Scientist: The target is an ARMC5-like ARM-repeats domain-containing protein from Timema: MSNSGDVSDEVATVLRTLKSTSSSKLYKVLVKLRSLLGGSRDGLCVVESLLQDSESLKEVLKCLEQTNEKLIDVALSLLGQCCYMKEDIRLKVCEYGVIPPLVVILRNMTRDCVLCRASRLVGNLAQTPSVAQQLHSAEIVAPLVTILGTKNTSNSTILMTIRALSWYISAQGYDMFQRITSMPSSGS

The starting design is a 66-residue minibinder: RKLSREVLMELARFLELMIAAGGAVDPEEYAEKHGMDPQQQEVFRTKAEIVEENIEEIEEIMKEQK

Folding the sequences together gives this model.
């Protein structure tokens, strides 16, 4: 109880800095925010603060359109974890236009760790059916298949990409996993 | 390339579900029978290709988990 106020104040300070900082310091601000998000009991505080602060969330999304690979990497990590933790933020980032820059990243970037985090973000987004439909309209499968066919793709990236494809199919109603586990128990 | 155990387990789960879904081992045929569009069919084709390339290791994992 007493420590939650301190974390909330720290998050608020980082978000104010995010909205006011120059591009040269933006990476360090996102690293700090990602660190707070990974805190064992207070990561939800970060997600809830971003849900309530659309300007901060939009600043994170703008980072996906930069040329700085490290900035893109930490923004993908941050968004991937937020979208893992809460469905509401998946809906918000899609409303604010996360999918077009995500497709550009998947099609054009070659750094394996970036592709891994981008694939993870796709998979976390795809868990929400309305978002999976937007991913479908954006033709998300083609760049993911390309990643799987690339010789030097790491096992971590392969795993995240296979999972992204699985969630994409699952959310569109062809989910054999979901159908098998959700079958009515009252089979008369 | 050598796939990690974690990746192989994910592919094994896909294969087991395709078998359970109708006894078919042809995921592309399954997708076509269910009226999937070409993009959706590509998911099944791609996974099936990777499964075929690694079938011996995947089958070993499936035996170990019974």
């Amino acid at each position: 109880m007493s420590n939650s106020g301190d974390v909330s104040d720290e998050v608020a300070t980082v978000l104010r800095t995010l909205k006011s900082t120059s591009s040269s310091k933006l990476y360090k601000v996102l690293v700090k925010l990602r660190s707070l998000l990974g805190g064992s009991r207070d990561g939800l505080c970060v997600v809830e603060s971003l849900l309530q602060d659309s300007e901060s969330l939009k600043e994170v999304l703008k980072c996906l359109e930069q040329t700085n690979e490290k900035l893109i990497d930490v923004a993908l990590s941050l968004l991937g974890q937020c979208c893992y933790m809460k469905e509401d933020i998946r809906l918000k980032v899609c409303e604010y236009g996360v999918i077009p820059p995500l497709v550009v990243i998947l099609r054009n970037m070659t750094r394996d760790c970036v592709l891994c985090r981008a694939s993870r973000l796709v998979g976390n987004l795809a868990q929400t059916p309305s978002v999976a439909q937007q991913l479908h309209s954006a033709e998300i499968v083609a760049p993911l298949v390309t990643i799987l066919g690339t010789k030097n793709t790491s096992n971590s990236t392969i795993l995240m990409t296979i999972r992204a494809l699985s969630w994409y199919i699952s959310a569109q109603g062809y989910d054999m996993f979901q159908r098998i586990t959700s079958m009515p128990s009252s089979g008369s | 390339r050598k796939l990690s155990r974690e990746v192989l387990m994910e592919l094994a789960r896909f294969l087991e579900l395709m078998i359970a879904a109708g006894g078919a081992v042809d995921p592309e045929e399954y997708a076509e029978k269910h009226g999937m569009d070409p993009q959706q069919q590509e998911v099944f084709r791609t996974k099936a290709e990777i499964v075929e390339e690694n079938i011996e290791e995947i089958e070993e994992i499936m035996k170990e988990q019974k």

Where do they meet?

Colleague: The structures and binding changes here are all computed predictions, not observations. The site is largely hydrophobic and helical. The binder's first helix lies against target Ile158, Leu159, Ile162 and Phe177, and its third covers target Val141, Val145 and Ile169. Its second helix and the following loop reach target Met176 and Tyr174. Throughout, residues numbered above 100 are the target's, and the rest are the binder's.

Scientist: Does M36L raise, lower or preserve binding?

Colleague: It lowers predicted binding sharply. Met36, in the loop before the third helix, rests against target Tyr174. Leucine does too, so the contacts don't explain the loss, though a shorter, branched side chain may fit less comfortably. The starting design remains the incumbent, the best so far and the basis for the next trial.

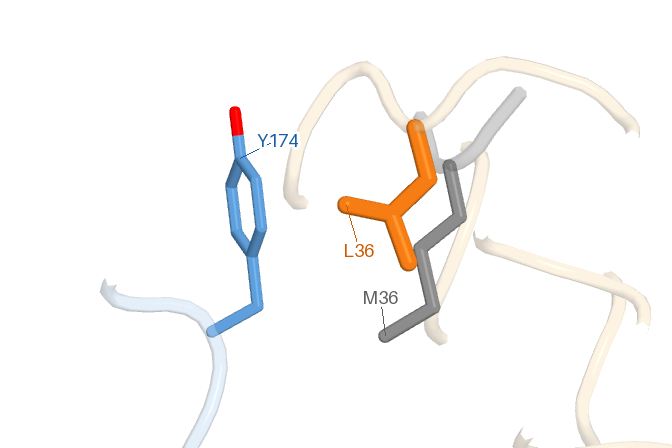
M36L beside target Tyr174, with the old side chain gray, the new one orange and target residues blue. Here and below, any dashes link polar atoms that lie close in one sampled model; the description keeps to bonds found in a majority of the models.

Scientist: Does E42L favour binding or disfavour it?

Colleague: It strongly disfavours it in the prediction. Glu42, on the third helix, leans on target Val141. Leucine might seem a natural partner for valine, but it finds no lasting contact. The binder shifts, and its Gln40 comes away from target His136.

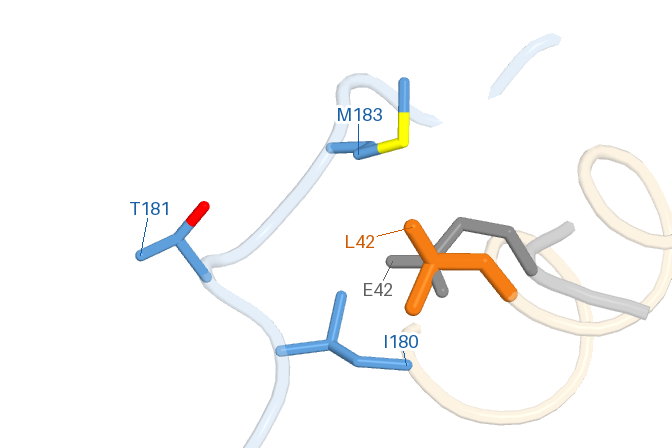
E42L, with the old binder laid onto the new pose and target Ile180, Thr181 and Met183 drawn.

Scientist: Would the V7I variant outcompete the incumbent?

Colleague: No, it is predicted to lose. On the first helix, isoleucine keeps valine's contacts with target Asn155, Ile158 and Leu159. However, binder Ser4 loses its backbone hydrogen bond to Asn155, Glu10 leaves Leu159, and Leu11 leaves Ile162. The extra bulk may nudge the helix away.

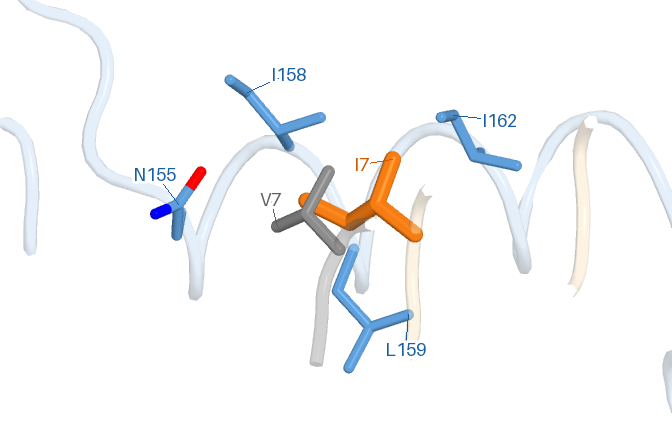
V7I among target Asn155, Ile158, Leu159 and Ile162.

Scientist: If the binder carried Q65M, would binding get stronger?

Colleague: No, it is expected to weaken greatly. Gln65, at the end of the third helix, has no stable contact with the target, and the methionine variant cannot be placed reliably. The contacts offer no explanation.

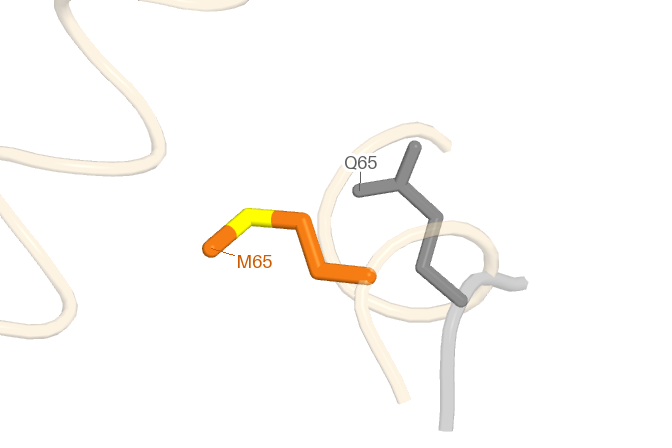
Q65M laid onto the earlier design's pose, with no target residue close enough to draw.

Scientist: Is the M36W variant worse at binding than the incumbent?

Colleague: Yes, far worse, as modelled. Methionine lies against target Tyr174, whereas tryptophan leaves the binding arrangement uncertain. Aromatic rings can pair well, but this one may be too large for the loop's fit.

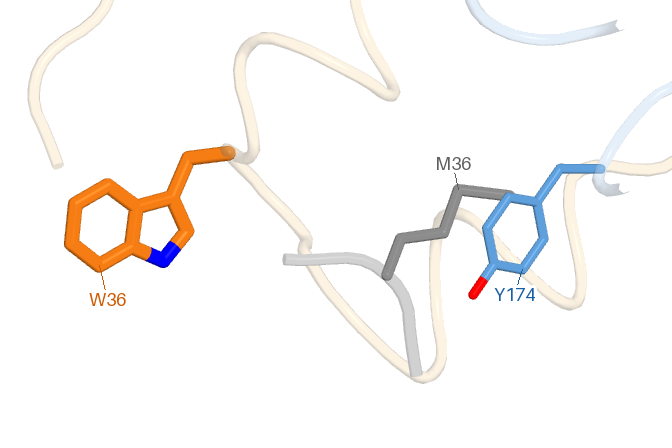
M36W laid onto the earlier design's pose, beside target Tyr174.

Scientist: Is binding gained or reduced with L11V?

Colleague: Predicted binding is much reduced. Both side chains reach target Ile162 from the first helix. On the third helix, Lys47 now presses against target Ser166, while Thr46 loses target Val145. Valine is shorter and less suited to helices, so it may alter how the bundle sits.

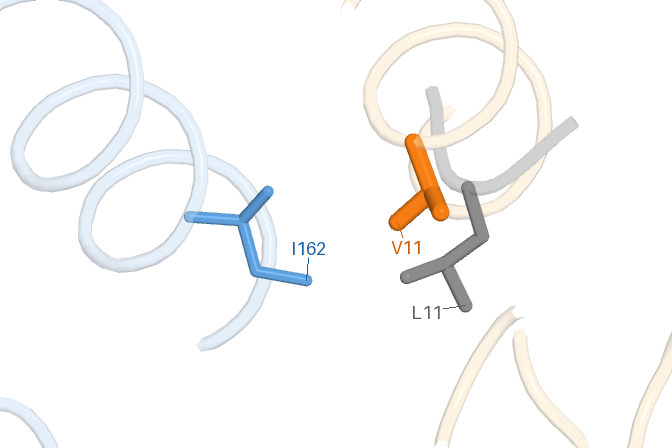
L11V next to target Ile162.

Scientist: Does Q40T raise, lower or preserve binding?

Colleague: It raises predicted binding greatly, and this variant becomes the incumbent. Gln40, early in the third helix, touches target His136, Ile169 and Tyr174 and hydrogen-bonds to Gln172. Threonine keeps only Ile169 and Tyr174. Binder Asp37 trades its hydrogen bond to His136 for packing, Gln39 stops packing against His136, and Glu10 leaves Leu159. A compact side chain may seat better here, outweighing the lost hydrogen bonds.

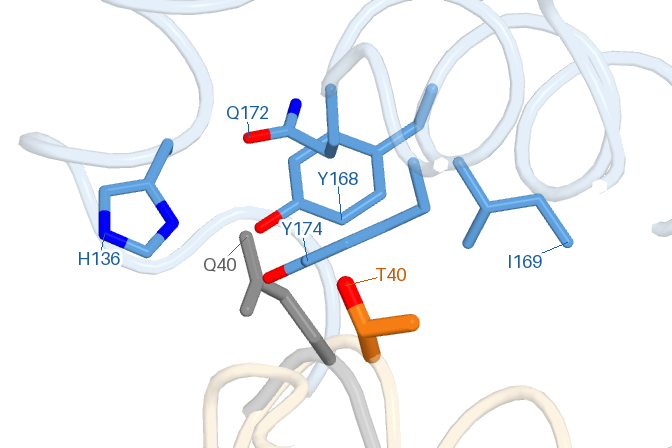
Q40T with target His136, Tyr168, Ile169, Gln172 and Tyr174.

Scientist: Does Y30I favour binding or disfavour it?

Colleague: It disfavours it, by the prediction. Tyrosine and isoleucine both meet target Met176 from the second helix. Binder Ala21 and His34 also reach Met176 now, and Arg1 gains a hydrogen bond to the backbone of target Lys151, but Asp37 loses its packing against His136. The additions apparently don't compensate for that loss or for the missing ring.

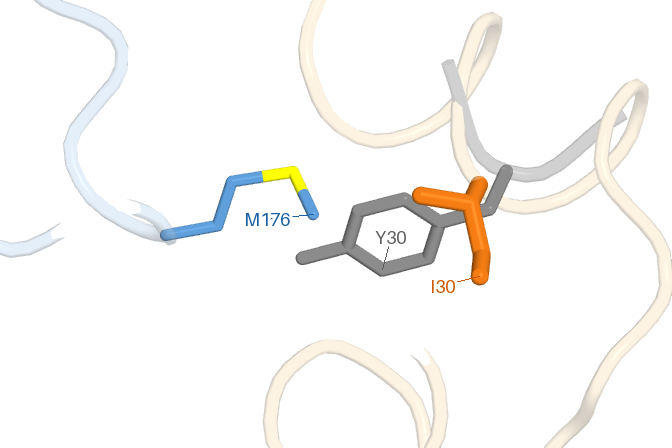
Y30I beside target Met176.

Scientist: Would the F44V variant outcompete the incumbent?

Colleague: No, it is expected to lose badly. Phe44, on the third helix, spans target Ile169, Met176 and Phe177. With valine, no dependable complex emerges, probably because such a small side chain cannot bridge that hydrophobic patch.

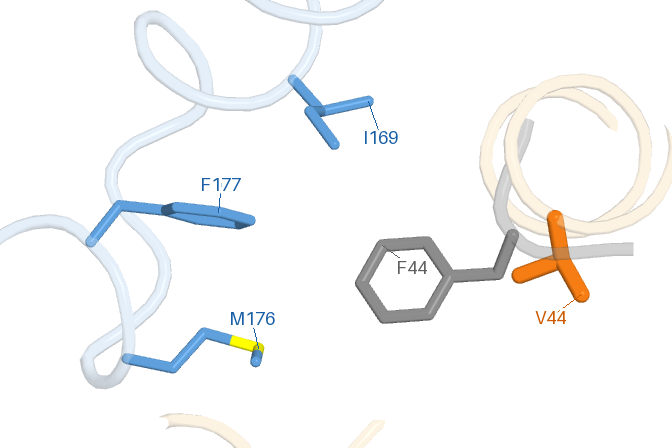
F44V laid onto the earlier design's pose, with target Ile169, Met176 and Phe177.

Scientist: If the binder carried R45W, would binding get stronger?

Colleague: No, modelled binding weakens drastically. Arg45, on the third helix, only grazes target Val145, and the tryptophan variant has no trustworthy placement. So marginal a contact doesn't explain so large a drop.

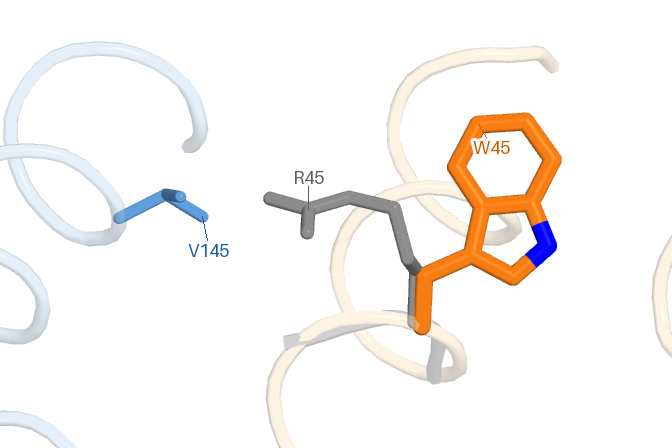
R45W near target Val145.

Scientist: Is the L17I variant worse at binding than the incumbent?

Colleague: No, they're predicted to be comparable. Leu17, on the first helix, sits against target Met176 and Phe177. Isoleucine keeps both and adds Ile180, while Arg1 gains a hydrogen bond to the backbone of Lys151. The patch seems to accept either similarly sized aliphatic side chain, and the incumbent keeps leucine.

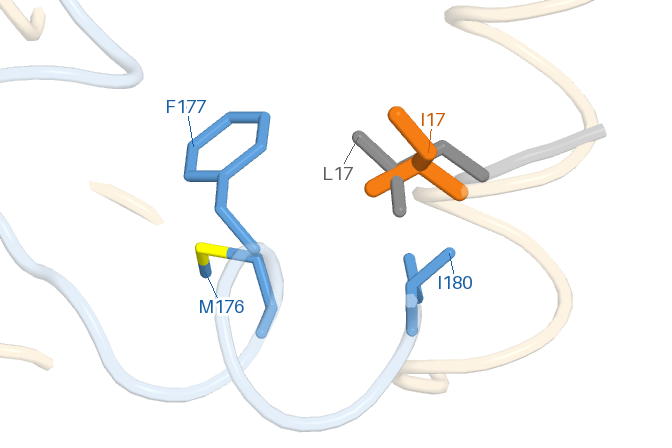
L17I with target Met176, Phe177 and Ile180.

Scientist: Is binding gained or reduced with D37P?

Colleague: Severely reduced, in the prediction. In the loop, Asp37 touches target His136 and hydrogen-bonds to Tyr174 through both backbone and side chain. The proline variant's position is unresolved. Proline has neither a backbone amide hydrogen nor a carboxylate, and it restricts the loop's shape, any of which could undo that attachment.

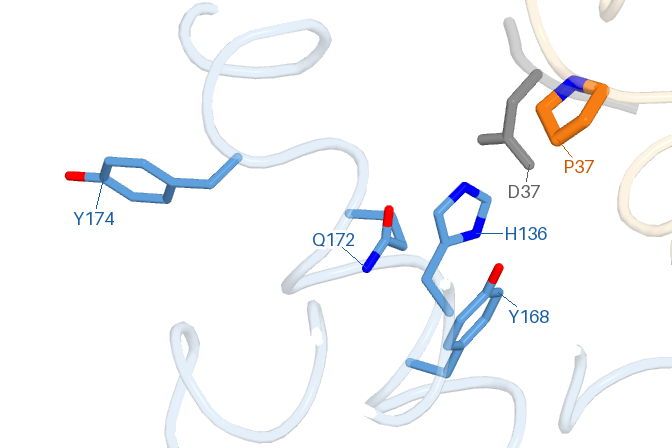
D37P with target His136, Tyr168, Gln172 and Tyr174.

Scientist: Does M36K raise, lower or preserve binding?

Colleague: It lowers computed binding steeply. In the incumbent, Met36 contacts both Tyr174 and Met176 of the target; lysine yields no convincing arrangement. Its charge may be unwelcome there, but since leucine and tryptophan also fare badly, methionine's particular shape and flexibility probably matter too.

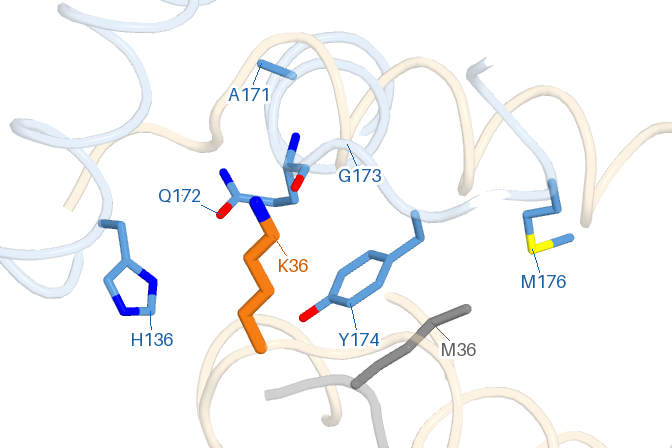
M36K laid onto the earlier design's pose, with target residues including His136, Gln172, Tyr174 and Met176.

Scientist: Does E6L favour binding or disfavour it?

Colleague: It is predicted to disfavour it heavily. Glu6, early in the first helix, lies against target Leu159. Leucine looks compatible with that neighbour, yet the variant cannot be positioned with confidence, and the contacts don't reveal why.

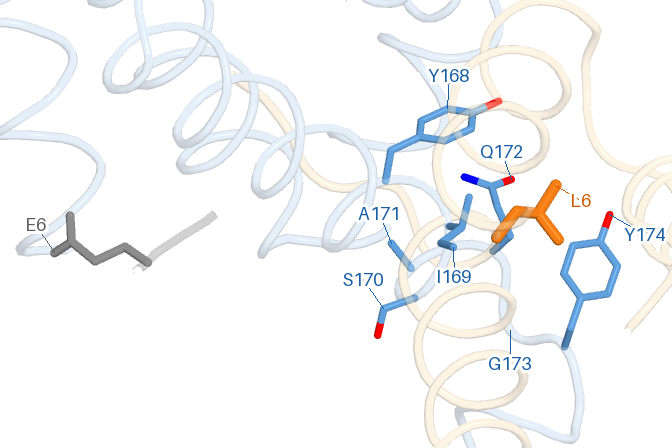
E6L laid onto the earlier design's pose, with target Tyr168 through Tyr174 drawn.

Scientist: Would the E29K variant outcompete the incumbent?

Colleague: Yes, it is predicted to, and E29K joins Q40T in the new incumbent. Neither glutamate nor lysine at this second-helix position holds a contact with the target. Reversing the charge might help through longer-range electrostatics or the binder's own stability, but that is conjecture.

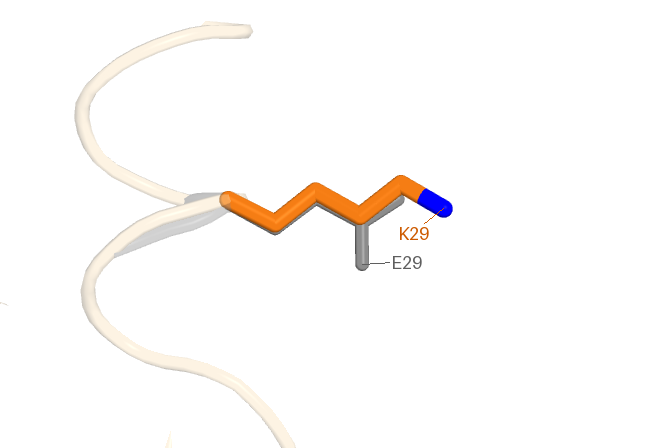
E29K, with no target residue close enough to draw.

Scientist: If the binder carried L17F, would binding get stronger?

Colleague: No, it is expected to weaken. In this incumbent, Leu17 meets target Met176, Phe177 and Ile180. Phenylalanine gives up Phe177 and adds Tyr174 and Met183. Binder Tyr30 and Met36 lose Met176 as Phe14 gains it, Glu10 moves from Ile162 to Leu159, and Val43 picks up Tyr168. Unlike isoleucine, the larger ring seems to disrupt the packing around Met176.

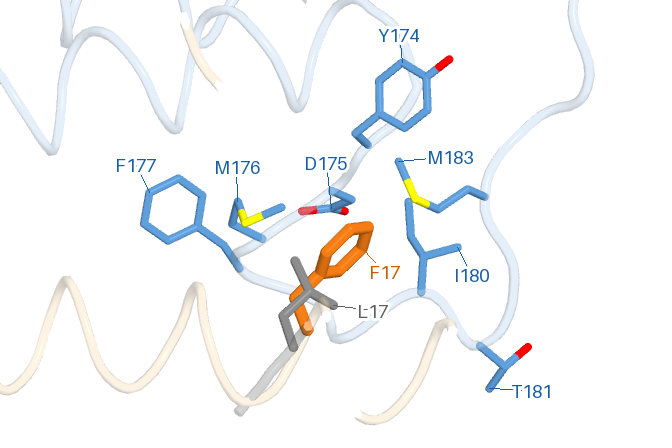
L17F with target residues including Tyr174, Met176, Phe177, Ile180 and Met183.

Scientist: Is the R13K variant worse at binding than the incumbent?

Colleague: No, their modelled binding is about the same. This first-helix mutation keeps the positive charge, and neither side chain steadily engages the target. Binder Glu10 loses target Ile162 at no evident cost. Arg13 stays.

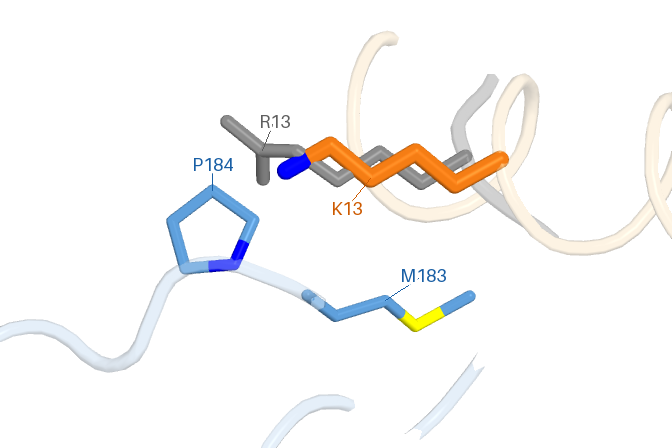
R13K with target Met183 and Pro184.

Scientist: Which design is best overall?

Colleague: The Q40T/E29K variant, which has a confidently modelled interface and is predicted to bind far better than the start: RKLSREVLMELARFLELMIAAGGAVDPEKYAEKHGMDPQTQEVFRTKAEIVEENIEEIEEIMKEQK

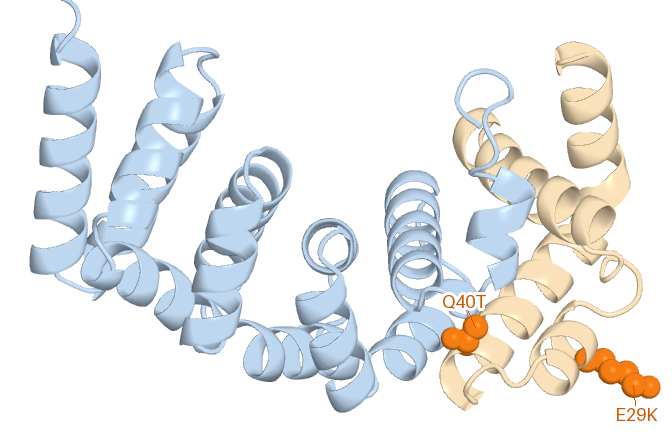
The final complex, with the target pale blue, the binder pale orange and the Q40T/E29K side chains as orange spheres.

Scientist: So what does this target want from a binder?

Colleague: The predictions favour closely fitted hydrophobic side chains. Aromatic Phe44 spans target Ile169, Met176 and Phe177, compact Thr40 meets Ile169 and Tyr174, and flexible Met36 lies against Tyr174 and Met176. Tyr30 and either leucine or isoleucine at binder position 17 complete the packing around Met176, while Val7 and Leu11 cover target Ile158, Leu159 and Ile162.

Polar contacts surround these. Binder Asp37 hydrogen-bonds to target Tyr174, Gln39 to His136 and nearby backbone, and Lys47 to Ser166, while Glu10 forms a salt bridge with Arg163. Of those, only Asp37 is tested by a mutation. Away from the interface, lysine is preferred to glutamate at binder position 29.

The predictions argue against shrinking Phe44, Leu11 or Tyr30, enlarging Val7 or Leu17, replacing Met36, or putting proline at 37. They also discourage adding hydrophobicity for its own sake, since such mutations at Glu6, Glu42, Arg45 and Gln65 all fare far worse.